The target is S-adenosylmethionine decarboxylase from Chlamydiota.

Target sequence: MFKNLFLISTISSKKLDDEVVGRYTEENPWGMNCSIDLYEADPKLIKDIEYVKKFMKDLVKSINMKAYGEPVVVHFGDIPRVAGISAMQLIETSSITAHFADATNSVHIDIFSCSSFRPHKAALFCKKYFKAEEERISPVIFRF

Starting minibinder sequence: MSEVEERLIRVLRDRGVDPDYVLARLRALARKHGKDAEEVIEIHLYVVEVLYANPGFDQLVEQFLDELDEYLGQ

In silico complex, binder last:
């Protein structure tokens, strides 16, 4: 019997990511993108502008990419249903955007890259970073 | 030195963990279980990058070395 479900889950995610990277190499698209959603994130962390700034920088490192400039991080509060922090970070010929929802404690992240990345690793990184209970990842889209 | 090893060293140093110790443990695990060292290092790198920002990173790194030993022995 396995004693550590996190390690087994992480190894399963690595196998899926190896397949994504392998397909990227074989098909040689211009780029790829995916969306990551987090649910039941820590409400203190998702409302902390400095924590989100650090997260954007750390996410770029975790997917082995190079940031261009500083992240833009702004809180918007005018429409309660969607109020929260919005963030964006340019990467060399790529981008990350994220929206943090105060009302629902959810996070909605988009990664668009002109080179391959490991979307399941990125999702696990994001989940742990905001102490979320659940993560969801969209199908990966190759951009030709 | 491989790119995987270089990345693991950078992550470990950035979080204050001795990379020579960790790599020695990973290579010993690979030898013990008859596995390719590069593959074992790559699995560990994947895990530490997921956990990069977690508190108690050094304890988690040690825990996963032990868990990896159990996993590889299956």
């Amino acid at each position: 019997m396995f004693k550590n479900l996190f390690l087994i889950s992480t190894i399963s995610s690595k196998k899926l990511d190896d397949e994504v990277v392998g397909r990227y190499t074989e098909e040689n698209p211009w780029g790829m993108n995916c969306s990551i959603d987090l649910y039941e994130a820590d409400p203190k962390l998702i409302k902390d502008i400095e924590y989100v700034k650090k997260f954007m920088k750390d996410l770029v490192k975790s997917i082995n990419m190079k940031a261009y400039g500083e992240p833009v991080v702004v809180h918007f509060g005018d429409i309660p249903r969607v109020a929260g922090i919005s963030a964006m970070q340019l990467i060399e010929t790529s981008s990350i955007t994220a929206h943090f929802a105060d009302a629902t404690n959810s996070v909605h992240i988009d990664i668009f890259s002109c080179s391959s990345f490991r979307p399941h690793k990125a999702a696990l990184f994001c989940k742990k970073y905001f102490k979320a209970e659940e993560e969801r990842i969209s199908p990966v889209i190759f951009r030709f | 030195m491989s790119e995987v090893e270089e990345r693991l060293i950078r992550v470990l140093r950035d979080r204050g963990v001795d990379p020579d110790y960790v790599l020695a443990r990973l290579r010993a695990l690979a030898r013990k279980h008859g596995k390719d060292a590069e593959e074992v290092i790559e699995i560990h790198l994947y895990v530490v990058e997921v956990l990069y920002a977690n508190p108690g990173f050094d304890q988690l790194v040690e825990q996963f070395l032990d868990e990896l030993d159990e996993y590889l022995g299956q």

Every structure and binding effect described here is computed, and none has been measured.

How does E67D, in the binder's fourth helix, compare with the starting design, our first reference?

Result: It is predicted to bind about as well. Binder Glu67 only grazes target Asn4 and Leu7, and the shorter aspartate does the same with the same charge. Binder Val50 picks up a contact with target Phe6, to no clear benefit. A change is carried forward only if it improves on the reference, so this one is set aside.

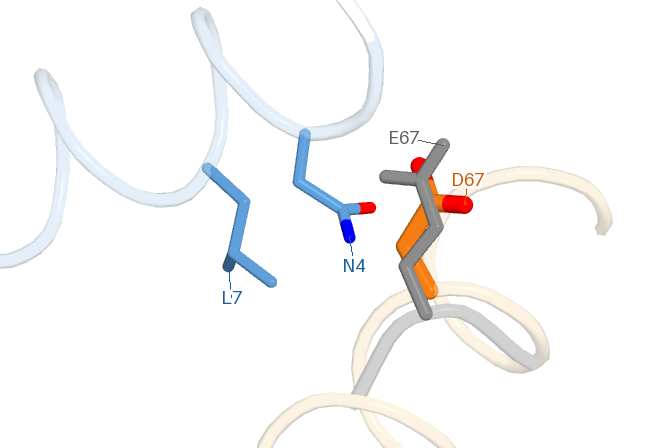
E67D beside target Asn4 and Leu7, with the old side chain in gray, the new one in orange and target residues in blue. The close-ups each come from a single predicted structure, whose polar contacts are dashed; the discussion ignores those that don't recur across predictions.

Is I43V, in the binder's third helix, better, worse or the same for binding?

Result: About the same, by prediction. Binder Ile43 rests against target Lys14, and valine, one carbon smaller, still reaches it. The extra carbon seems to add little, and the reference keeps Ile43.

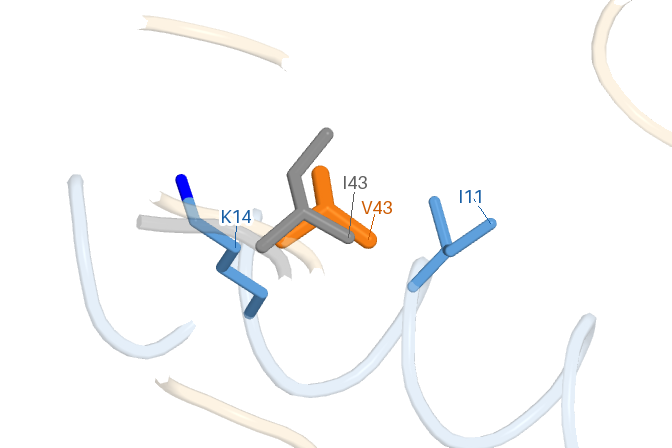
I43V with target Ile11 and Lys14.

Is V50W, further along the binder's third helix, predicted to strengthen or weaken binding?

Result: Predicted to weaken it greatly. Binder Val50 sits against target Leu124, a pairing of two nonpolar side chains. With tryptophan there, the binder cannot be placed reliably on the target, so there are no new contacts to interpret. A likely explanation is that the large double ring does not fit where valine does. Val50 stays.

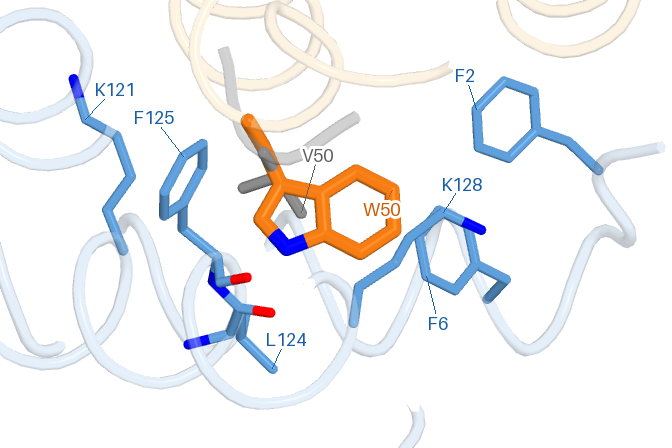
V50W among target Phe2, Phe6, Lys121, Leu124, Phe125 and Lys128.

How does the binder fare against the reference with E70L in its fourth helix?

Result: It is expected to bind much as the reference does. Binder Glu70 brushes target Lys3, while leucine finds no lasting partner on the target. A hydrophobic side chain generally helps when it has a surface to bury itself against, and this one appears to have none. The change is dropped.

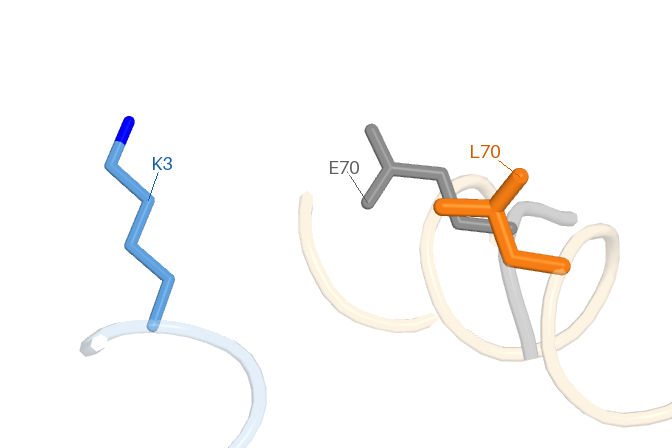
E70L with target Lys3.

Is A53V, in the loop after the binder's third helix, better, worse or the same?

Result: Predicted binding is about the same. Binder Ala53 lies against the ring of target Tyr129, and valine keeps that contact without adding another. There seems to be room for a little more bulk but no reward for it, so alanine remains.

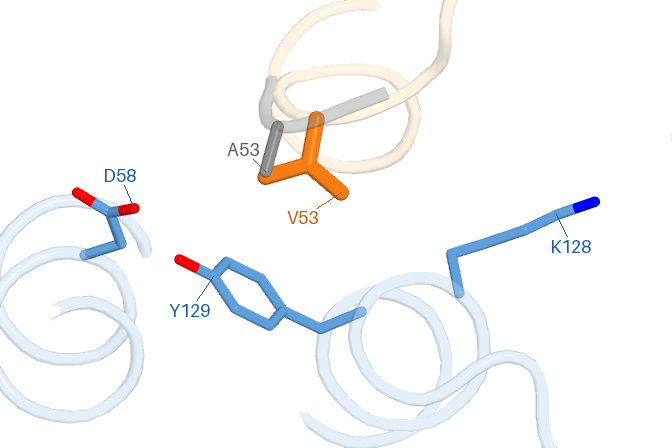
A53V with target Asp58, Lys128 and Tyr129.

Should we expect R7E, in the binder's first helix, to strengthen or weaken binding?

Result: Neither; predicted binding hardly moves. Binder Arg7 leans on target Asn64 and lies near the like charge of target Lys121. Glutamate removes that pairing of positive charges, but it only skims Asn64, and binder Tyr46 loses its contact with target Arg118. The gain and the losses may cancel. Arg7 is retained.

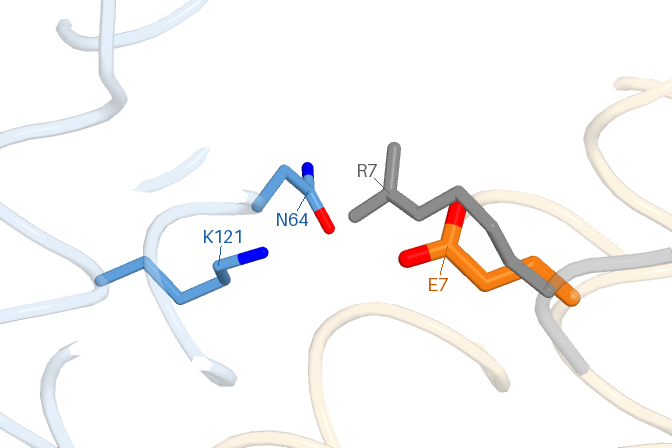
R7E with target Asn64 and Lys121.

How does R10N, one turn along the same binder helix, compare with the reference?

Result: Its computed binding is roughly equal. Binder Arg10 makes only marginal contact with target Asn64, and the shorter, neutral asparagine makes no consistent contact at all. Giving up so slight an interaction apparently costs little. The starting design is still the reference.

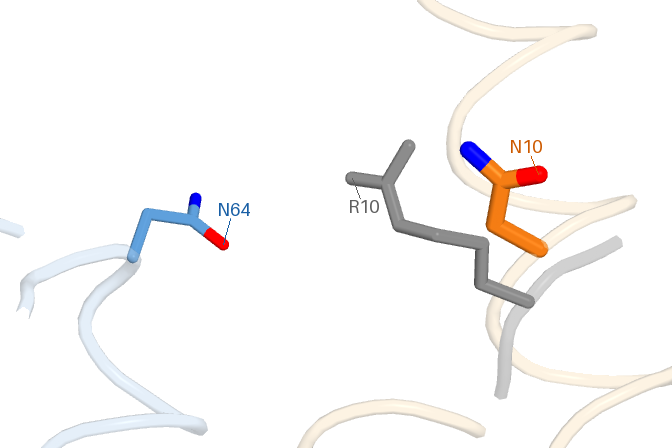
R10N with target Asn64.

Is N54E, in the loop after the binder's third helix, better, worse or the same?

Result: Better, in the prediction. Binder Asn54 hardly reaches target Lys128, whereas glutamate settles against it. Binder Val50 also gains a contact with target Phe6, though that appeared with E67D too and brought no clear benefit. The likelier cause is therefore glutamate's longer reach and a negative charge that suits lysine, even though no salt bridge is seen. The N54E variant becomes the reference.

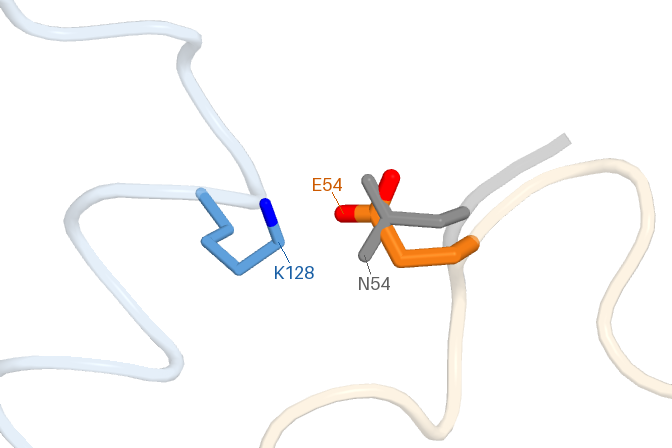
N54E with target Lys128.

Is E3T, near the start of the binder's first helix, predicted to strengthen or weaken binding?

Result: Neither; predicted binding stays about level. Binder Glu3 has a glancing contact with target Asn64, and threonine has no persistent one. This position seems to lie at the fringe of the interface, and the change is not kept.

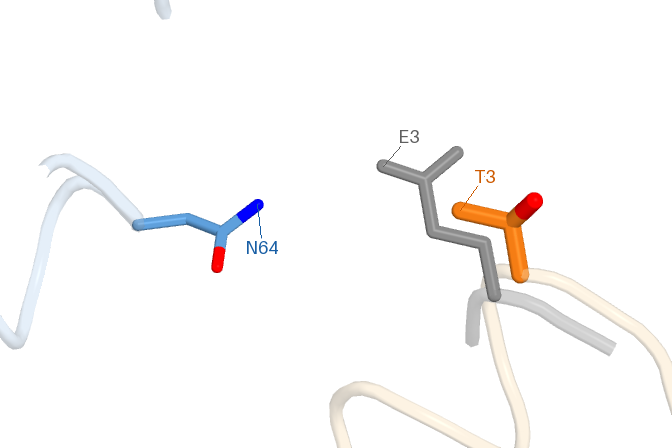
E3T with target Asn64.

How does the binder fare against the reference with E49N in its third helix?

Result: It is predicted to bind more weakly. Binder Glu49 lies along target Lys121 and forms a salt bridge with it. Asparagine still touches the lysine but has no charge to pair with it. Since the contact survives and the salt bridge does not, the charge pairing is probably what makes this position valuable. Glu49 stays.

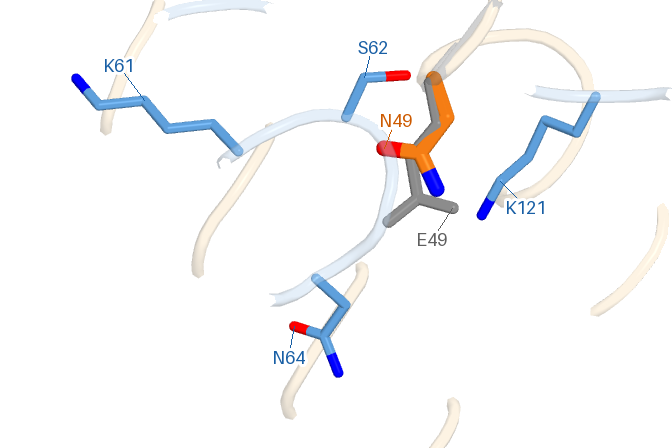
E49N with target Lys61, Ser62, Asn64 and Lys121.

Is R10E, a charge reversal in the binder's first helix, better, worse or the same?

Result: Predicted to be better. In the current reference, binder Arg10 hydrogen-bonds to target Asn64. Glutamate has no stable target contact, so the gains lie elsewhere. Binder Arg7 now hydrogen-bonds to target Asn64 and the backbone of target Lys61, and it is no longer close to the positive charge of target Lys121. Binder Ala53 also meets target Asp58.

Asparagine at position 10 made little difference on the earlier reference, which suggests that removing arginine is not enough. The negative charge may help orient Arg7, one helical turn away. The reference is now R10E/N54E.

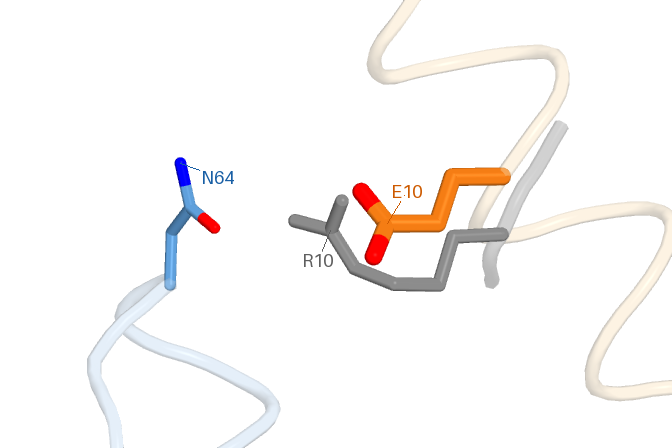
R10E with target Asn64.

Should we expect F64V, in the binder's fourth helix, to strengthen or weaken binding?

Result: Predicted to strengthen it. Binder Phe64 presses against target Leu7, which the smaller valine only just reaches. However, binder Val47 gains contacts with target Phe6 and Leu7, and binder Glu42 with target Lys14. One reading is that removing the bulky ring lets the third helix sit more snugly on the target, so a residue can give up contact while the interface as a whole benefits. The reference becomes R10E/N54E/F64V.

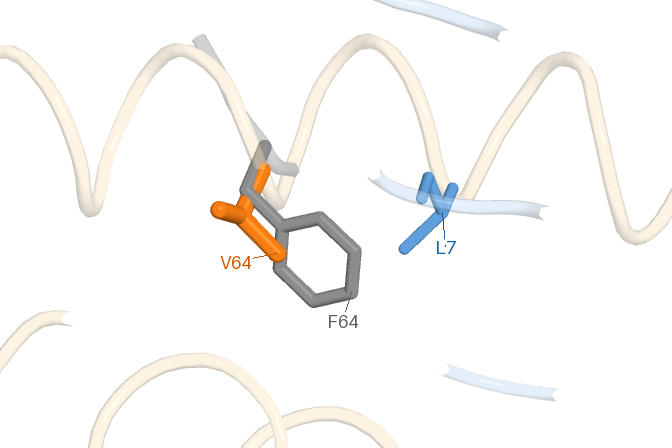
F64V with target Leu7.

How does E67D in the binder's fourth helix compare when made on this reference?

Result: It is expected to bind about as well as the reference. Binder Glu67 now touches target Lys3 and hydrogen-bonds to the backbone of target Asn4. Aspartate instead lies against Asn4 and makes its own hydrogen bond to it, while binder Val47 loses target Leu7. This looks like an even trade, and Glu67 remains.

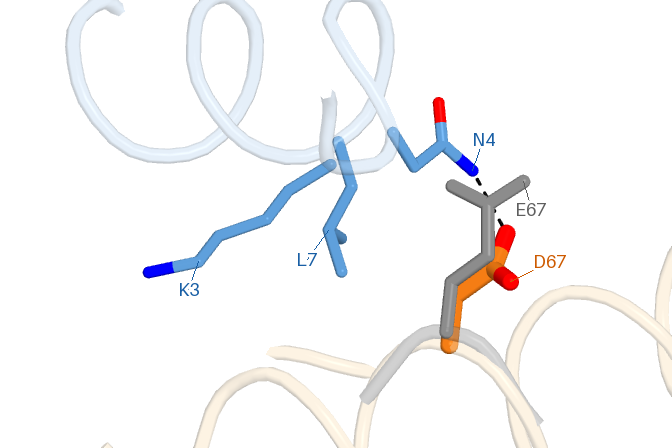
E67D with target Lys3, Asn4 and Leu7.

Is Y71M, near the end of the binder's fourth helix, better, worse or the same?

Result: About the same, as computed. Binder Tyr71 covers target Leu7 and Ile11, and the flexible, nonpolar methionine reaches both as well as target Ile8. Binder Leu51, Leu60 and Gln63 gain contact with target Phe2, while binder Val47 loses target Thr10. The contacts alone do not explain why the additions bring no benefit. Tyr71 is kept.

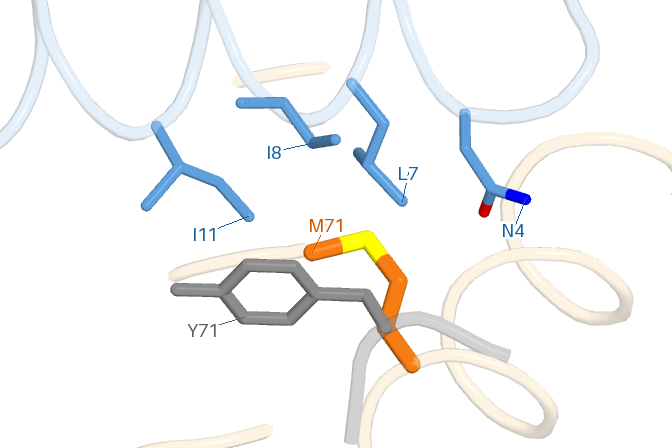
Y71M with target Asn4, Leu7, Ile8 and Ile11.

Is L51F, in the binder's third helix, predicted to strengthen or weaken binding?

Result: Predicted to weaken it sharply. Binder Leu51 touches target Phe6 and Lys128, and so does phenylalanine. The losses are in the neighboring loop, where binder Ala53 parts from target Phe125 and binder Glu54 from target Lys128. The larger, rigid ring may push that loop out of place while keeping its own partners. Leu51 stays.

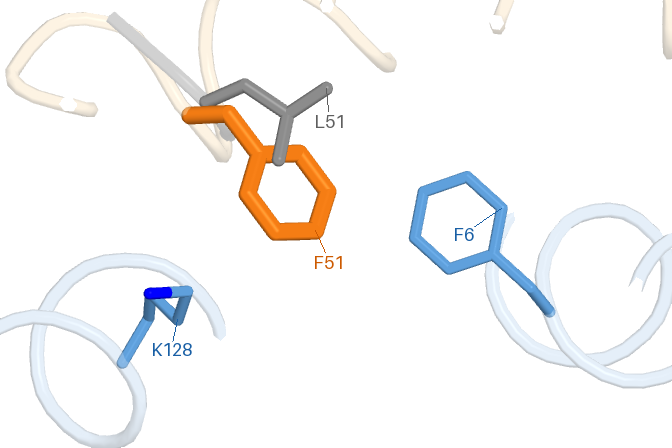
L51F with target Phe6 and Lys128.

How does Y52Q, at the end of the binder's third helix, compare with the reference?

Result: Its modelled binding is weaker. Binder Tyr52 spreads across target Asp58, Lys61 and Phe125. Glutamine makes only faint contact with target Ser62 and Phe125, and binder Val47 loses target Phe6. A broad aromatic ring probably fills this surface in a way that a slender polar side chain cannot. The reference keeps Tyr52.

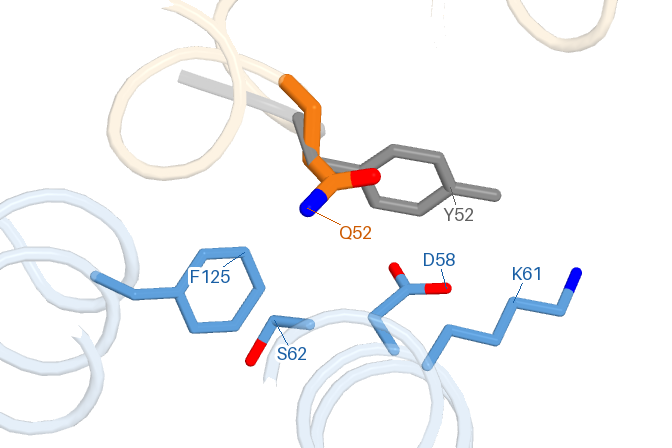
Y52Q with target Asp58, Lys61, Ser62 and Phe125.

Is L51Y, in the binder's third helix, better, worse or the same?

Result: Worse, by prediction. Of binder Leu51's partners, tyrosine keeps target Lys128 but loses target Phe6. Binder Val50 also loses Phe6, and binder Ala53 loses target Phe125. Binder Glu54 trades its close packing against Lys128 for a salt bridge, which apparently does not compensate. Both aromatic replacements at position 51 disturb the loop's contacts, suggesting that leucine's size and shape suit this space. The change is set aside.

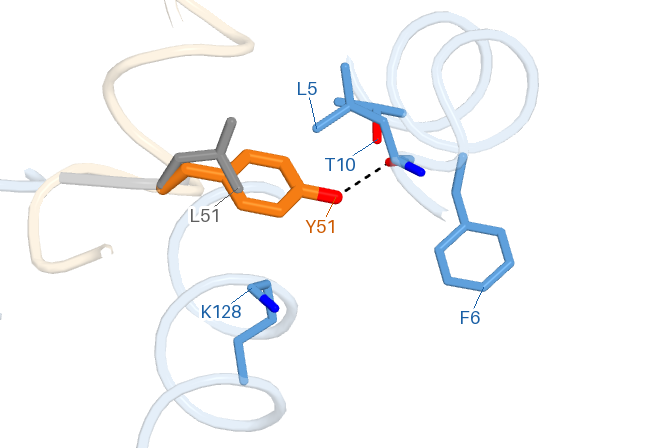
L51Y with target Leu5, Phe6, Thr10 and Lys128.

The best design in the series is R10E/N54E/F64V. It is predicted to bind far better than the starting design, and its interface is modelled with confidence.

Final sequence: MSEVEERLIEVLRDRGVDPDYVLARLRALARKHGKDAEEVIEIHLYVVEVLYAEPGFDQLVEQVLDELDEYLGQ

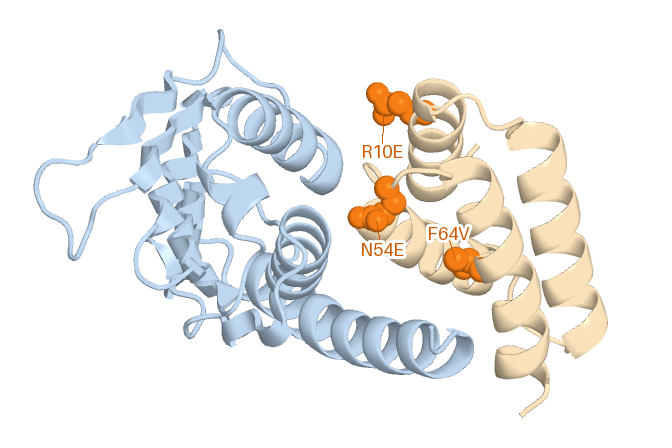
The whole final complex, with the target in pale blue, the binder in pale orange and the side chains changed by R10E/N54E/F64V as orange spheres.

The predictions favor a binder whose third helix and following loop carry the interface. They call for an acidic side chain at binder position 49 to pair with target Lys121, a compact nonpolar one at 50 against target Phe6, Lys121 and Leu124, leucine at 51 against target Phe6 and Lys128, and an aromatic ring at 52 across target Asp58, Lys61 and Phe125. In the loop, alanine or valine suits position 53 beside target Tyr129, and glutamate suits 54 beside target Lys128.

Binder Tyr46 is also deeply engaged, touching target Thr10, Ser13, Lys14, Arg118 and Lys121 and hydrogen-bonding to target Asp17, while binder Val47 meets target Phe6, Leu7 and Thr10. No step changes either residue, so the case for keeping them rests on their modelled contacts.

Around this core, the predictions favor glutamate at binder position 10, with binder Arg7 hydrogen-bonded to target Lys61 and Asn64, and valine over phenylalanine at binder position 64. Either tyrosine or methionine at 71 can cover target Leu7 and Ile11, and binder positions 3, 43, 67 and 70 tolerate the changes tried. To preserve predicted binding, avoid tryptophan at 50 and aromatic rings at 51, and do not give up the salt bridge at 49 or the ring at 52.